# Fitting an antibody to the charged face of YgiN

How do you grip a surface where acids and bases sit side by side, next to a stretch of hydrophobic residues? A charge that suits one neighbor may repel the next, and any polar group that gets buried needs a partner to replace its water. That is the problem posed by this site on YgiN, a quinol monooxygenase from the Rhizobium/Agrobacterium group.

The target sequence: MSRPYKFIITIELRLETRDEILARAPEVQAATRAEPGCLAYDFFTCTNDPDRLVFVESWKDEAAHAFHMEQDHTKRFIAFHEQFHRSLTFETINAEA

The starting antibody Fv: VH: QVQLQQSGAELVKPGASVKLSCKASGYEPLYLYIQWVKQRPGQGLEWIGEIGSGSSFKNYNQKFKGKATLTVDTSSSTAYMQLSSLTSEDSAVYYCANYNSRGDYWGQGTTLTVSS VL: DVVMTQTPLSLPVSLGDQASISCRSSQSLLSKKGKRYLHWYLQKPGQSPKLLIYKASRRASGVPDRFSGSGSGTDFTLKISRVEAEDLGVYFCSQEALRPETFGGGTKLEIK

Here is the predicted structure of the unmutated complex.
């Protein structure tokens, strides 16, 4: 039925741009957390790998995430950090009932 | 696990265009990120460019600007590379790849032969 | 563009031998924070390249520990402690510290 759409995005950076990306985090997090259907929107760093960023997201449903992907604050943030990726992985988190 | 399936071999005439495809499975379509690489016989590998499916992000090796055009269809999880104004120098195996820190995923390659 | 030069071009070996392959870049691949943006791939006949080592020394998933990478700056080495038949093929180094990504010309590891 209706269960949260949760996932983890792991980004490996190609360049030393972690701090530049994280400097933009508060603004995009604030705007995103204000969206209807955003349940969680958190950024993490790896304690032993400064080139690895982890985004943990939880959405009311897939439609709420699709709405998020169309927002200007999302598009600007993605356009900025995409240029620095080596790789991106996406992993859904399934809540088993 | 990501799998990349490329379109079959192409035999084309000089001056034509060709569109090569790279279909991804085992990956969320909105986050697909594809690299393209050229390998000519007896020569090394050349990076052509990259494209992300969740945005208009594209990045080309300047050497291939005007030769290659990268697109993505998120609904089918398929990346495309169009090569225009083909010459014999374009005869090669073309790979698509999804770089991953645990182990890159590469397609099987598409052989393009440009012959009169 | 960063030129990647591999030596030797061909490396004949017997099974069980140690093998060593060198890769030299025309520019330093060392970042200010000590990162090394050099990778190693193996391409077996009729197959696509497969990642062996990333960031100079980190083994990709499923890569046996007989493979090791080392080096910094402009000089990098791939070592195979005991060559097995599955290791035969062409080895490429690559860099993605500077755009465009560039590859070495390859080293063919083959039986004597």
């Amino acid at each position: 039925m209706s269960r949260p759409y949760k996932f983890i995005i792991t980004i490996e950076l190609r360049l030393e741009t972690r701090d530049e990306i994280l400097a933009r985090a508060p603004e995009v997090q604030a705007a995103t957390r204000a969206e209807p259907g955003c349940l969680a929107y958190d950024f993490f760093t790896c304690t032993n790998d400064p080139d690895r960023l982890v985004f943990v997201e939880s959405w009311k449903d897939e439609a709420a995430h699709a709405f998020h992907m169309e927002q200007d604050h999302t598009k600007r943030f993605i356009a900025f950090h995409e240029q620095f990726h080596r790789s991106l992985t996406f992993e859904t988190i399934n809540a088993e009932a | 696990q990501v799998q990349l399936q490329q379109s079959g071999a192409e035999l084309v005439k000089p001056g034509a265009s060709v569109k090569l495809s790279c279909k991804a499975s085992g990956y969320e379509p909105l986050y697909l990120y594809i690299q393209w690489v050229k390998q000519r016989p007896g020569q090394g590998l050349e990076w052509i460019g990259e494209i992300g499916s969740g945005s208009s992000f594209k990045n080309y090796n300047q050497k291939f600007k005007g030769k290659a055009t990268l697109t993505v269809d998120t609904s089918s999880s398929t990346a495309y590379m169009q090569l225009s104004s083909l010459t014999s120098e374009d005869s090669a195996v073309y790979y698509c790849a999804n770089y991953n820190s645990r182990g890159d995923y590469w397609g099987q390659g598409t052989t393009l032969t440009v012959s009169s | 563009d960063v030129v990647m030069t591999q030596t030797p071009l061909s490396l004949p070996v017997s099974l069980g031998d140690q093998a060593s392959i060198s890769c030299r870049s025309s520019q330093s691949l060392l970042s200010k924070k000590g990162k090394r943006y050099l990778h190693w791939y193996l391409q077996k006949p009729g197959q696509s390249p497969k990642l062996l080592i990333y960031k100079a020394s980190r083994r990709a998933s499923g890569v046996p520990d007989r493979f090791s990478g080392s080096g910094s700056g402009t000089d990098f080495t791939l070592k195979i402690s005991r060559v097995e038949a599955e290791d035969l093929g062409v080895y490429f180094c690559s860099q993605e510290a500077l755009r465009p990504e560039t590859f070495g010309g390859g080293t063919k590891l083959e039986i004597k």

The structures and binding changes described here come from computer prediction, not from lab measurements. Binder residues carry HC (heavy chain) or LC (light chain), and unprefixed residues belong to the target. Numbering runs sequentially along each chain rather than following an antibody scheme. Each round is compared with the parent sequence, the best design up to that point.

## The polar contacts around R14, E16 and R86

The first round is HC Y27->F/HC S101->T/LC E96->S. HC Y27, in CDR-H1, hydrogen bonds to the L88 backbone, and HC S101, in CDR-H3, to E12. LC E96, in CDR-L3, lies against R14 and forms a salt bridge with R86. When these substitutions enter the parent sequence, predicted binding declines. The variant has no reliable pose. Losing a hydroxyl and a charge could both matter, but their effects cannot be separated.

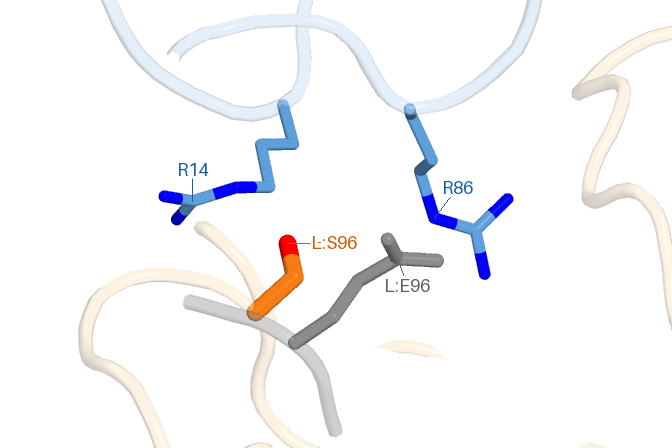
LC E96->S beside target R14 and R86, with the old side chain in gray, the new one in orange and target residues in blue. Each close-up shows one of several predicted models, with close polar atoms joined by dashes; some don't hold up in repeat predictions, and the text doesn't count them.

Next comes LC K33->D/LC A97->P/LC R99->K. LC K33, in CDR-L1, rests on E16 and hydrogen bonds to it through its backbone. In CDR-L3, LC A97 grazes R14 and L15, while LC R99 lies against R14 despite their shared charge. In this binder, the combination reduces predicted binding, and the pose becomes uncertain. An aspartate beside E16 may be repelled, though any of the three could be responsible.

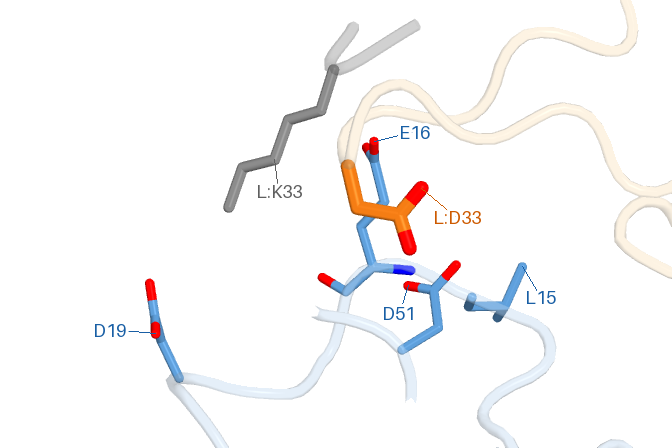
LC K33->D near target L15, E16, D19 and D51, with the variant laid onto the earlier design's pose.

LC R58->Y replaces a CDR-L2 arginine that forms a salt bridge with D49. What this does to predicted binding is leave it about as is, so the parent sequence stays. The tyrosine finds no lasting contact, while hydrogen bonds appear from HC E28 to Y5 and from the HC Y99 backbone to S87. The salt bridge seems dispensable, unless those gains mask its loss.

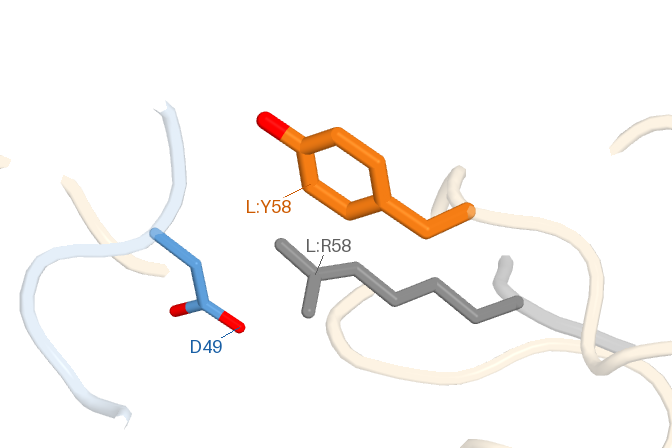
LC R58->Y near target D49.

LC R99->K now appears alone, changing the arginine that lies against R14. It seems that this substitution is unfavorable to modelled binding, and no dependable pose emerges. Arginines can stack their flat guanidinium groups despite like charges, so lysine may keep the repulsion while losing the stacking.

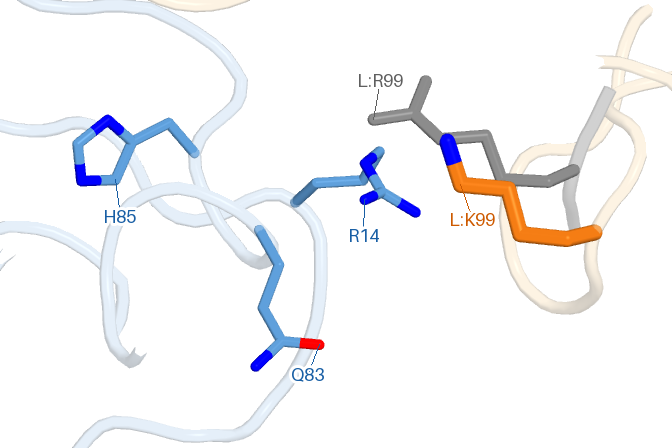
LC R99->K with target R14, Q83 and H85.

HC S55->N/LC K33->N/LC R99->I alters a CDR-H2 serine that hydrogen bonds to E82, along with the residues touching E16 and R14. When the trio is introduced, computed binding drops. The placement is too uncertain to read contacts from, but removing the like charge beside R14 is evidently not enough to help in this combination.

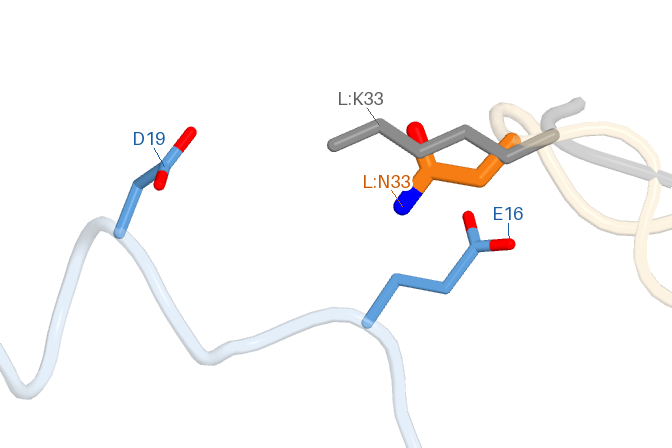
LC K33->N near target E16 and D19.

HC E28->D shortens a CDR-H1 side chain that rests on F90. In this binder, it lowers predicted binding and leaves the pose unresolved. Since the charge is unchanged, the extra methylene of glutamate may be what reaches the ring.

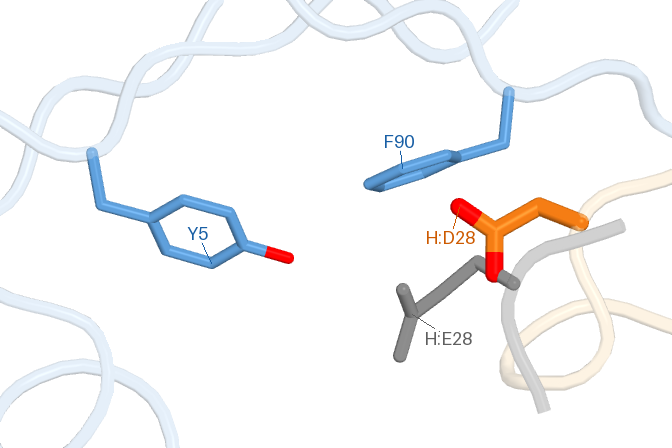
HC E28->D with target Y5 and F90.

In LC K32->N/LC Y37->Q/LC R99->Q, the lysine only brushes E16, while the CDR-L1 tyrosine and the arginine both lie against R14. What the set does to modelled binding is weaken it, again without a trustworthy pose. R14 may miss having flat groups to lean on, although the tyrosine's share is not isolated.

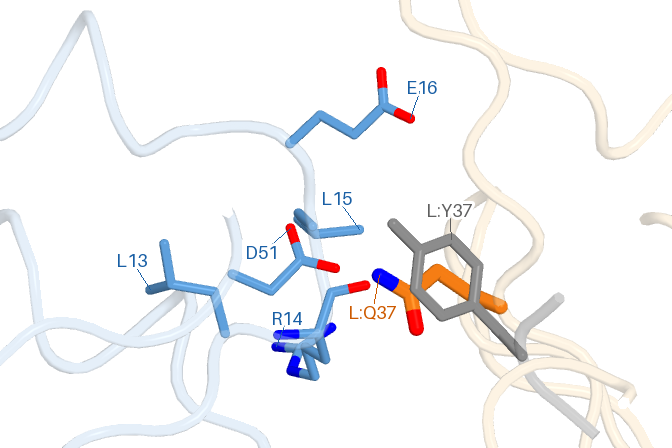
LC Y37->Q among target L13, R14, L15, E16 and D51.

## The strand from R86 to F90 and its neighbors

HC N100->Q lengthens a CDR-H3 residue that only skims R86, S87 and T89. It seems that this substitution is strongly favorable to predicted binding, and the variant becomes the parent sequence. The glutamine hydrogen bonds to T89, probably because the added methylene brings its amide within reach. HC Y33 also gains packing and a hydrogen bond with E82, while HC S101 loses its bond to E12.

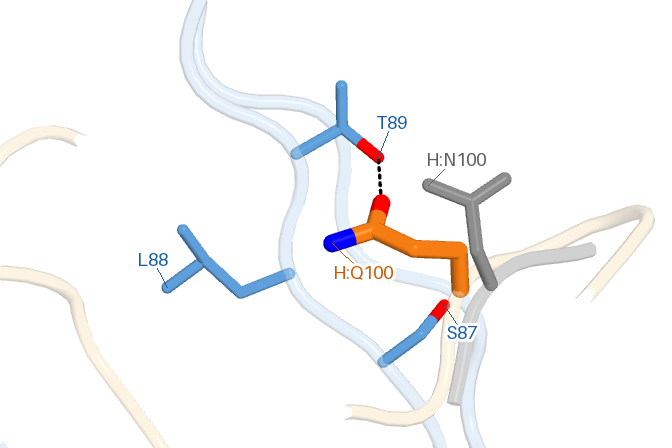
HC N100->Q beside target S87, L88 and T89.

LC E96->D shortens the acid that packs against R14 and R86, with a backbone hydrogen bond to the first and a salt bridge to the second. When it is introduced, predicted binding improves greatly, and it too is carried forward. Aspartate keeps both polar links but stops packing on R14. HC S101 regains E12, HC Y31 reaches F7 and LC K32 settles on E16, while HC D104 loses its salt bridge to R86. A shorter acid may let the whole interface seat better.

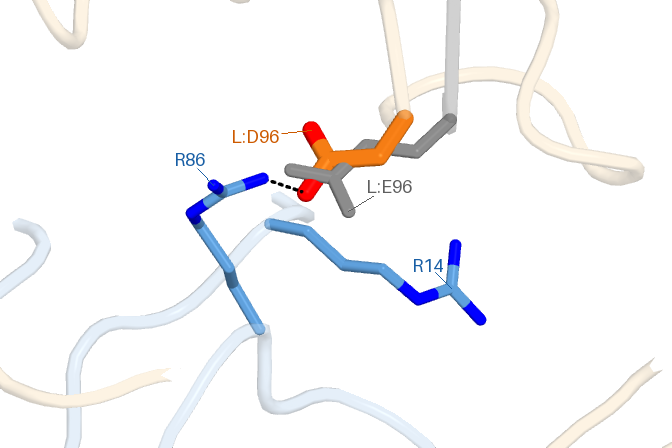
LC E96->D with target R14 and R86.

HC G52->A/LC R99->W/LC E101->D changes a CDR-H2 glycine with no stable contact, the arginine beside R14 and a CDR-L3 glutamate at the fringe of R86. In this binder, the set sharply reduces computed binding, and no convincing pose remains. Tryptophan may be too bulky, or the loop may need its glycine, but neither is tested alone.

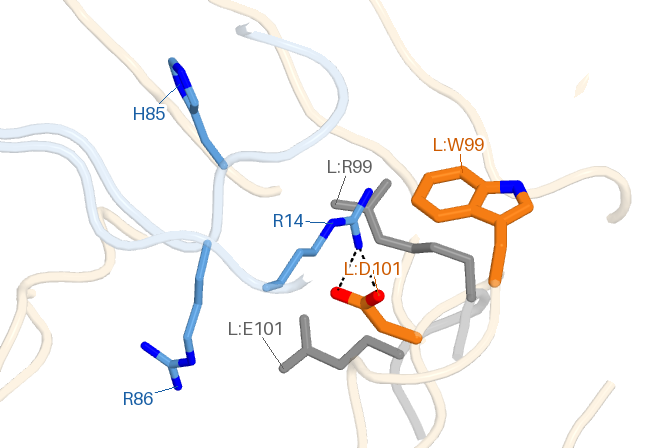
LC R99->W and LC E101->D near target R14, H85 and R86.

## The helical flank and the arginines beside it

HC F57->W enlarges a CDR-H2 ring that sits on E82 and Q83. What it does to predicted binding is weaken it. Tryptophan touches the same residues, so the contacts do not explain the decline.

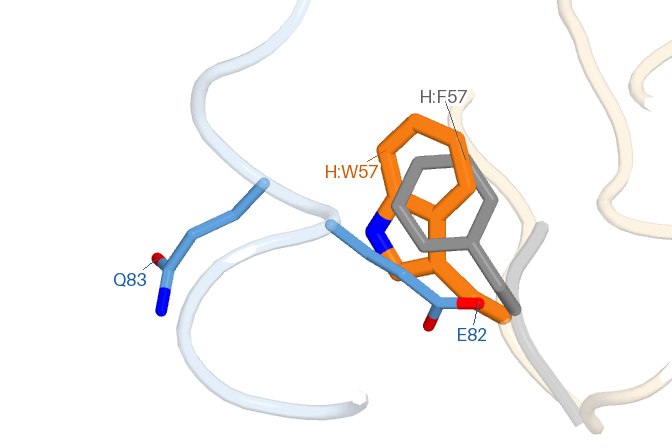
HC F57->W against target E82 and Q83.

HC Y33->K replaces a CDR-H1 tyrosine that hydrogen bonds to E82 and packs against E82, H85 and L88. It seems that this is highly unfavorable to modelled binding. Lysine touches E82 and bonds to its backbone, but forms no salt bridge and gives up H85 and L88. HC Y27 also loses a hydrogen bond to the F90 backbone. A flexible cation probably cannot fill the space as the ring does.

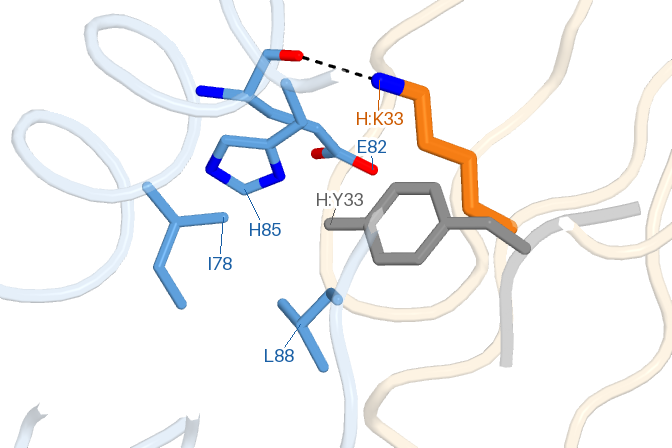
HC Y33->K with target I78, E82, H85 and L88.

HC G54->F/LC R58->N/LC P100->I changes a CDR-H2 glycine and a CDR-L3 proline, neither in regular contact with the target, plus the arginine that pairs with D49 and sits near R52. When these are introduced, predicted binding improves, giving a new parent sequence. HC F54 covers M69, K75 and I78, while the other two new residues make no lasting contact. Salt bridges appear from HC E50 to R14 and from LC E101 to R86, and LC R99 exchanges its like-charge encounter with R14 for a backbone hydrogen bond. Burying the helical patch is a plausible reason for the gain, but the credit belongs to the set.

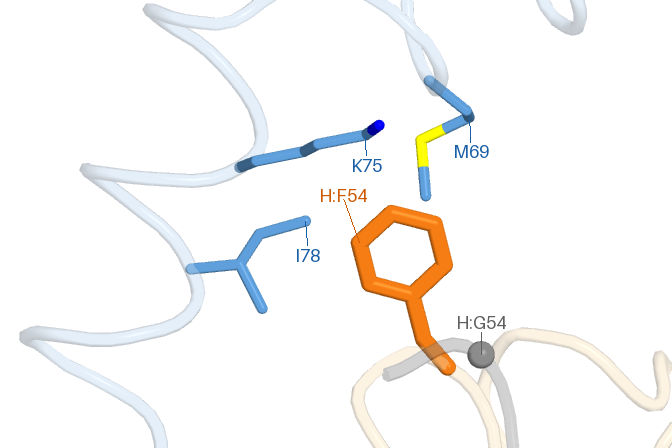
HC G54->F with target M69, K75 and I78.

In HC Y99->M/LC Y54->R/LC E101->K, the CDR-H3 tyrosine lies on R86, the framework tyrosine grazes R52, and the glutamate pairs with R86. In this binder, the combination cuts predicted binding steeply. Methionine shifts to S87, and lysine only brushes R14. The new arginine pairs with E12 but also presses against R86. Trading a ring and an acid for positive charge around R86 likely outweighs the new salt bridges here and elsewhere.

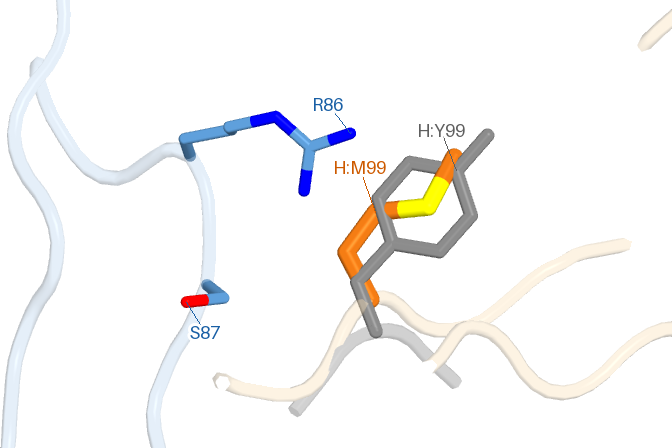
HC Y99->M beside target R86 and S87.

HC F57->L puts an aliphatic side chain where the ring meets E82 and Q83. What this does to computed binding is diminish it. Leucine keeps E82 but loses Q83, suggesting that it covers too little of the helix.

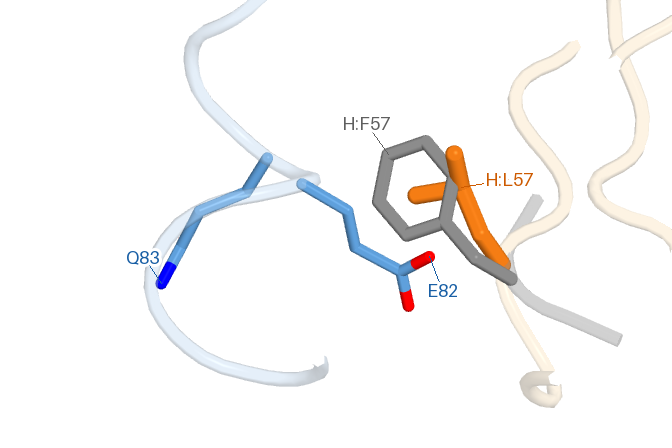
HC F57->L near target E82 and Q83.

HC E50->P replaces the CDR-H2 glutamate now paired with R14. It seems that this substitution is very unfavorable to predicted binding. Proline makes no stable contact, and HC Y27 lets go of F90. Both the lost salt bridge and a distorted backbone could contribute.

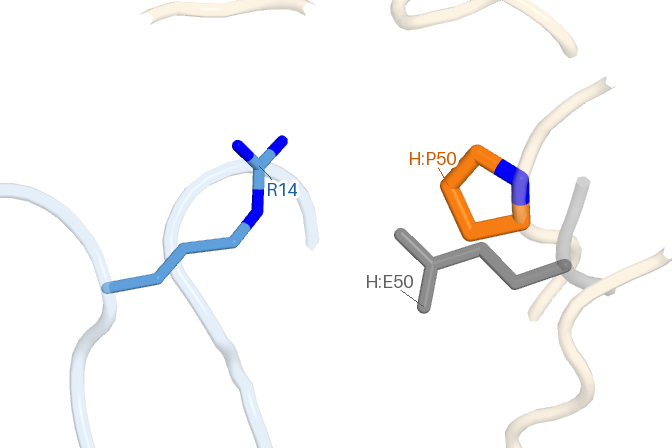
HC E50->P near target R14.

HC F57->N swaps the ring on E82 and Q83 for a small amide. When it enters the parent sequence, predicted binding falls sharply. Asparagine only skims A79 and E82, while HC Y27 loses F90 and HC Y31 loses M69. Taken with tryptophan and leucine, this suggests that the spot suits a flat, nonpolar group of phenylalanine's size.

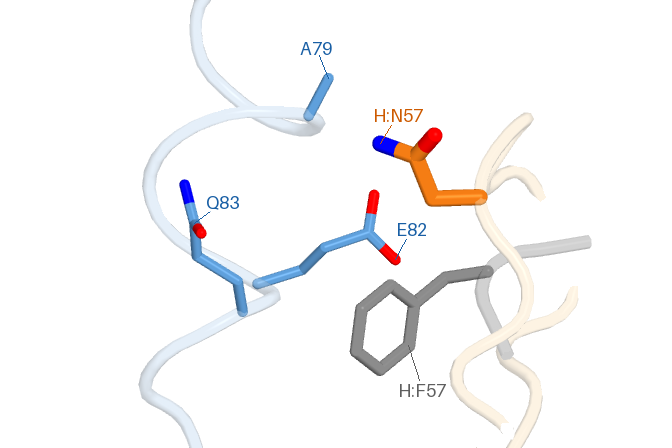
HC F57->N with target A79, E82 and Q83.

## What this surface asks for

The best design carries HC G54->F/HC N100->Q/LC R58->N/LC E96->D/LC P100->I. It is predicted to bind far better than the starting antibody, with a confidently modelled interface.

Its sequence: VH: QVQLQQSGAELVKPGASVKLSCKASGYEPLYLYIQWVKQRPGQGLEWIGEIGSFSSFKNYNQKFKGKATLTVDTSSSTAYMQLSSLTSEDSAVYYCANYQSRGDYWGQGTTLTVSS VL: DVVMTQTPLSLPVSLGDQASISCRSSQSLLSKKGKRYLHWYLQKPGQSPKLLIYKASNRASGVPDRFSGSGSGTDFTLKISRVEAEDLGVYFCSQDALRIETFGGGTKLEIK

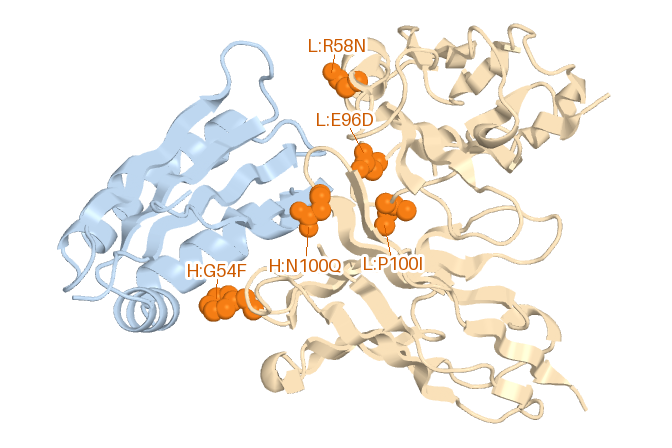
The whole final complex, with the target in pale blue, the binder in pale orange and side chains that differ from the start as orange spheres.

The predictions favor aromatic cover from the heavy chain. HC Y27 and HC Y31 meet L88 and F90, with HC Y31 also reaching F7, I9, H65 and M69. Tyrosine at HC 33 combines packing with a hydrogen bond to E82, and phenylalanine is the best residue tried at HC 57. HC F54 covers the patch around I78, though its contribution is not isolated.

Around the target's arginines, the models favor acids and rings: HC E50 and LC Y37 for R14, and LC D96, LC E101 and HC Y99 for R86. Side-chain length matters, with the two large gains coming from glutamine at HC 100 and aspartate at LC 96. Glutamate is preferred to aspartate at HC 28, while the salt bridge from LC 58 appears optional.

The predictions argue against lysine at HC 33, proline at HC 50 and, more tentatively, added positive charge near R86. They also caution against replacing LC R99 just because it sits near another arginine, since every variant that changes it has weaker predicted binding.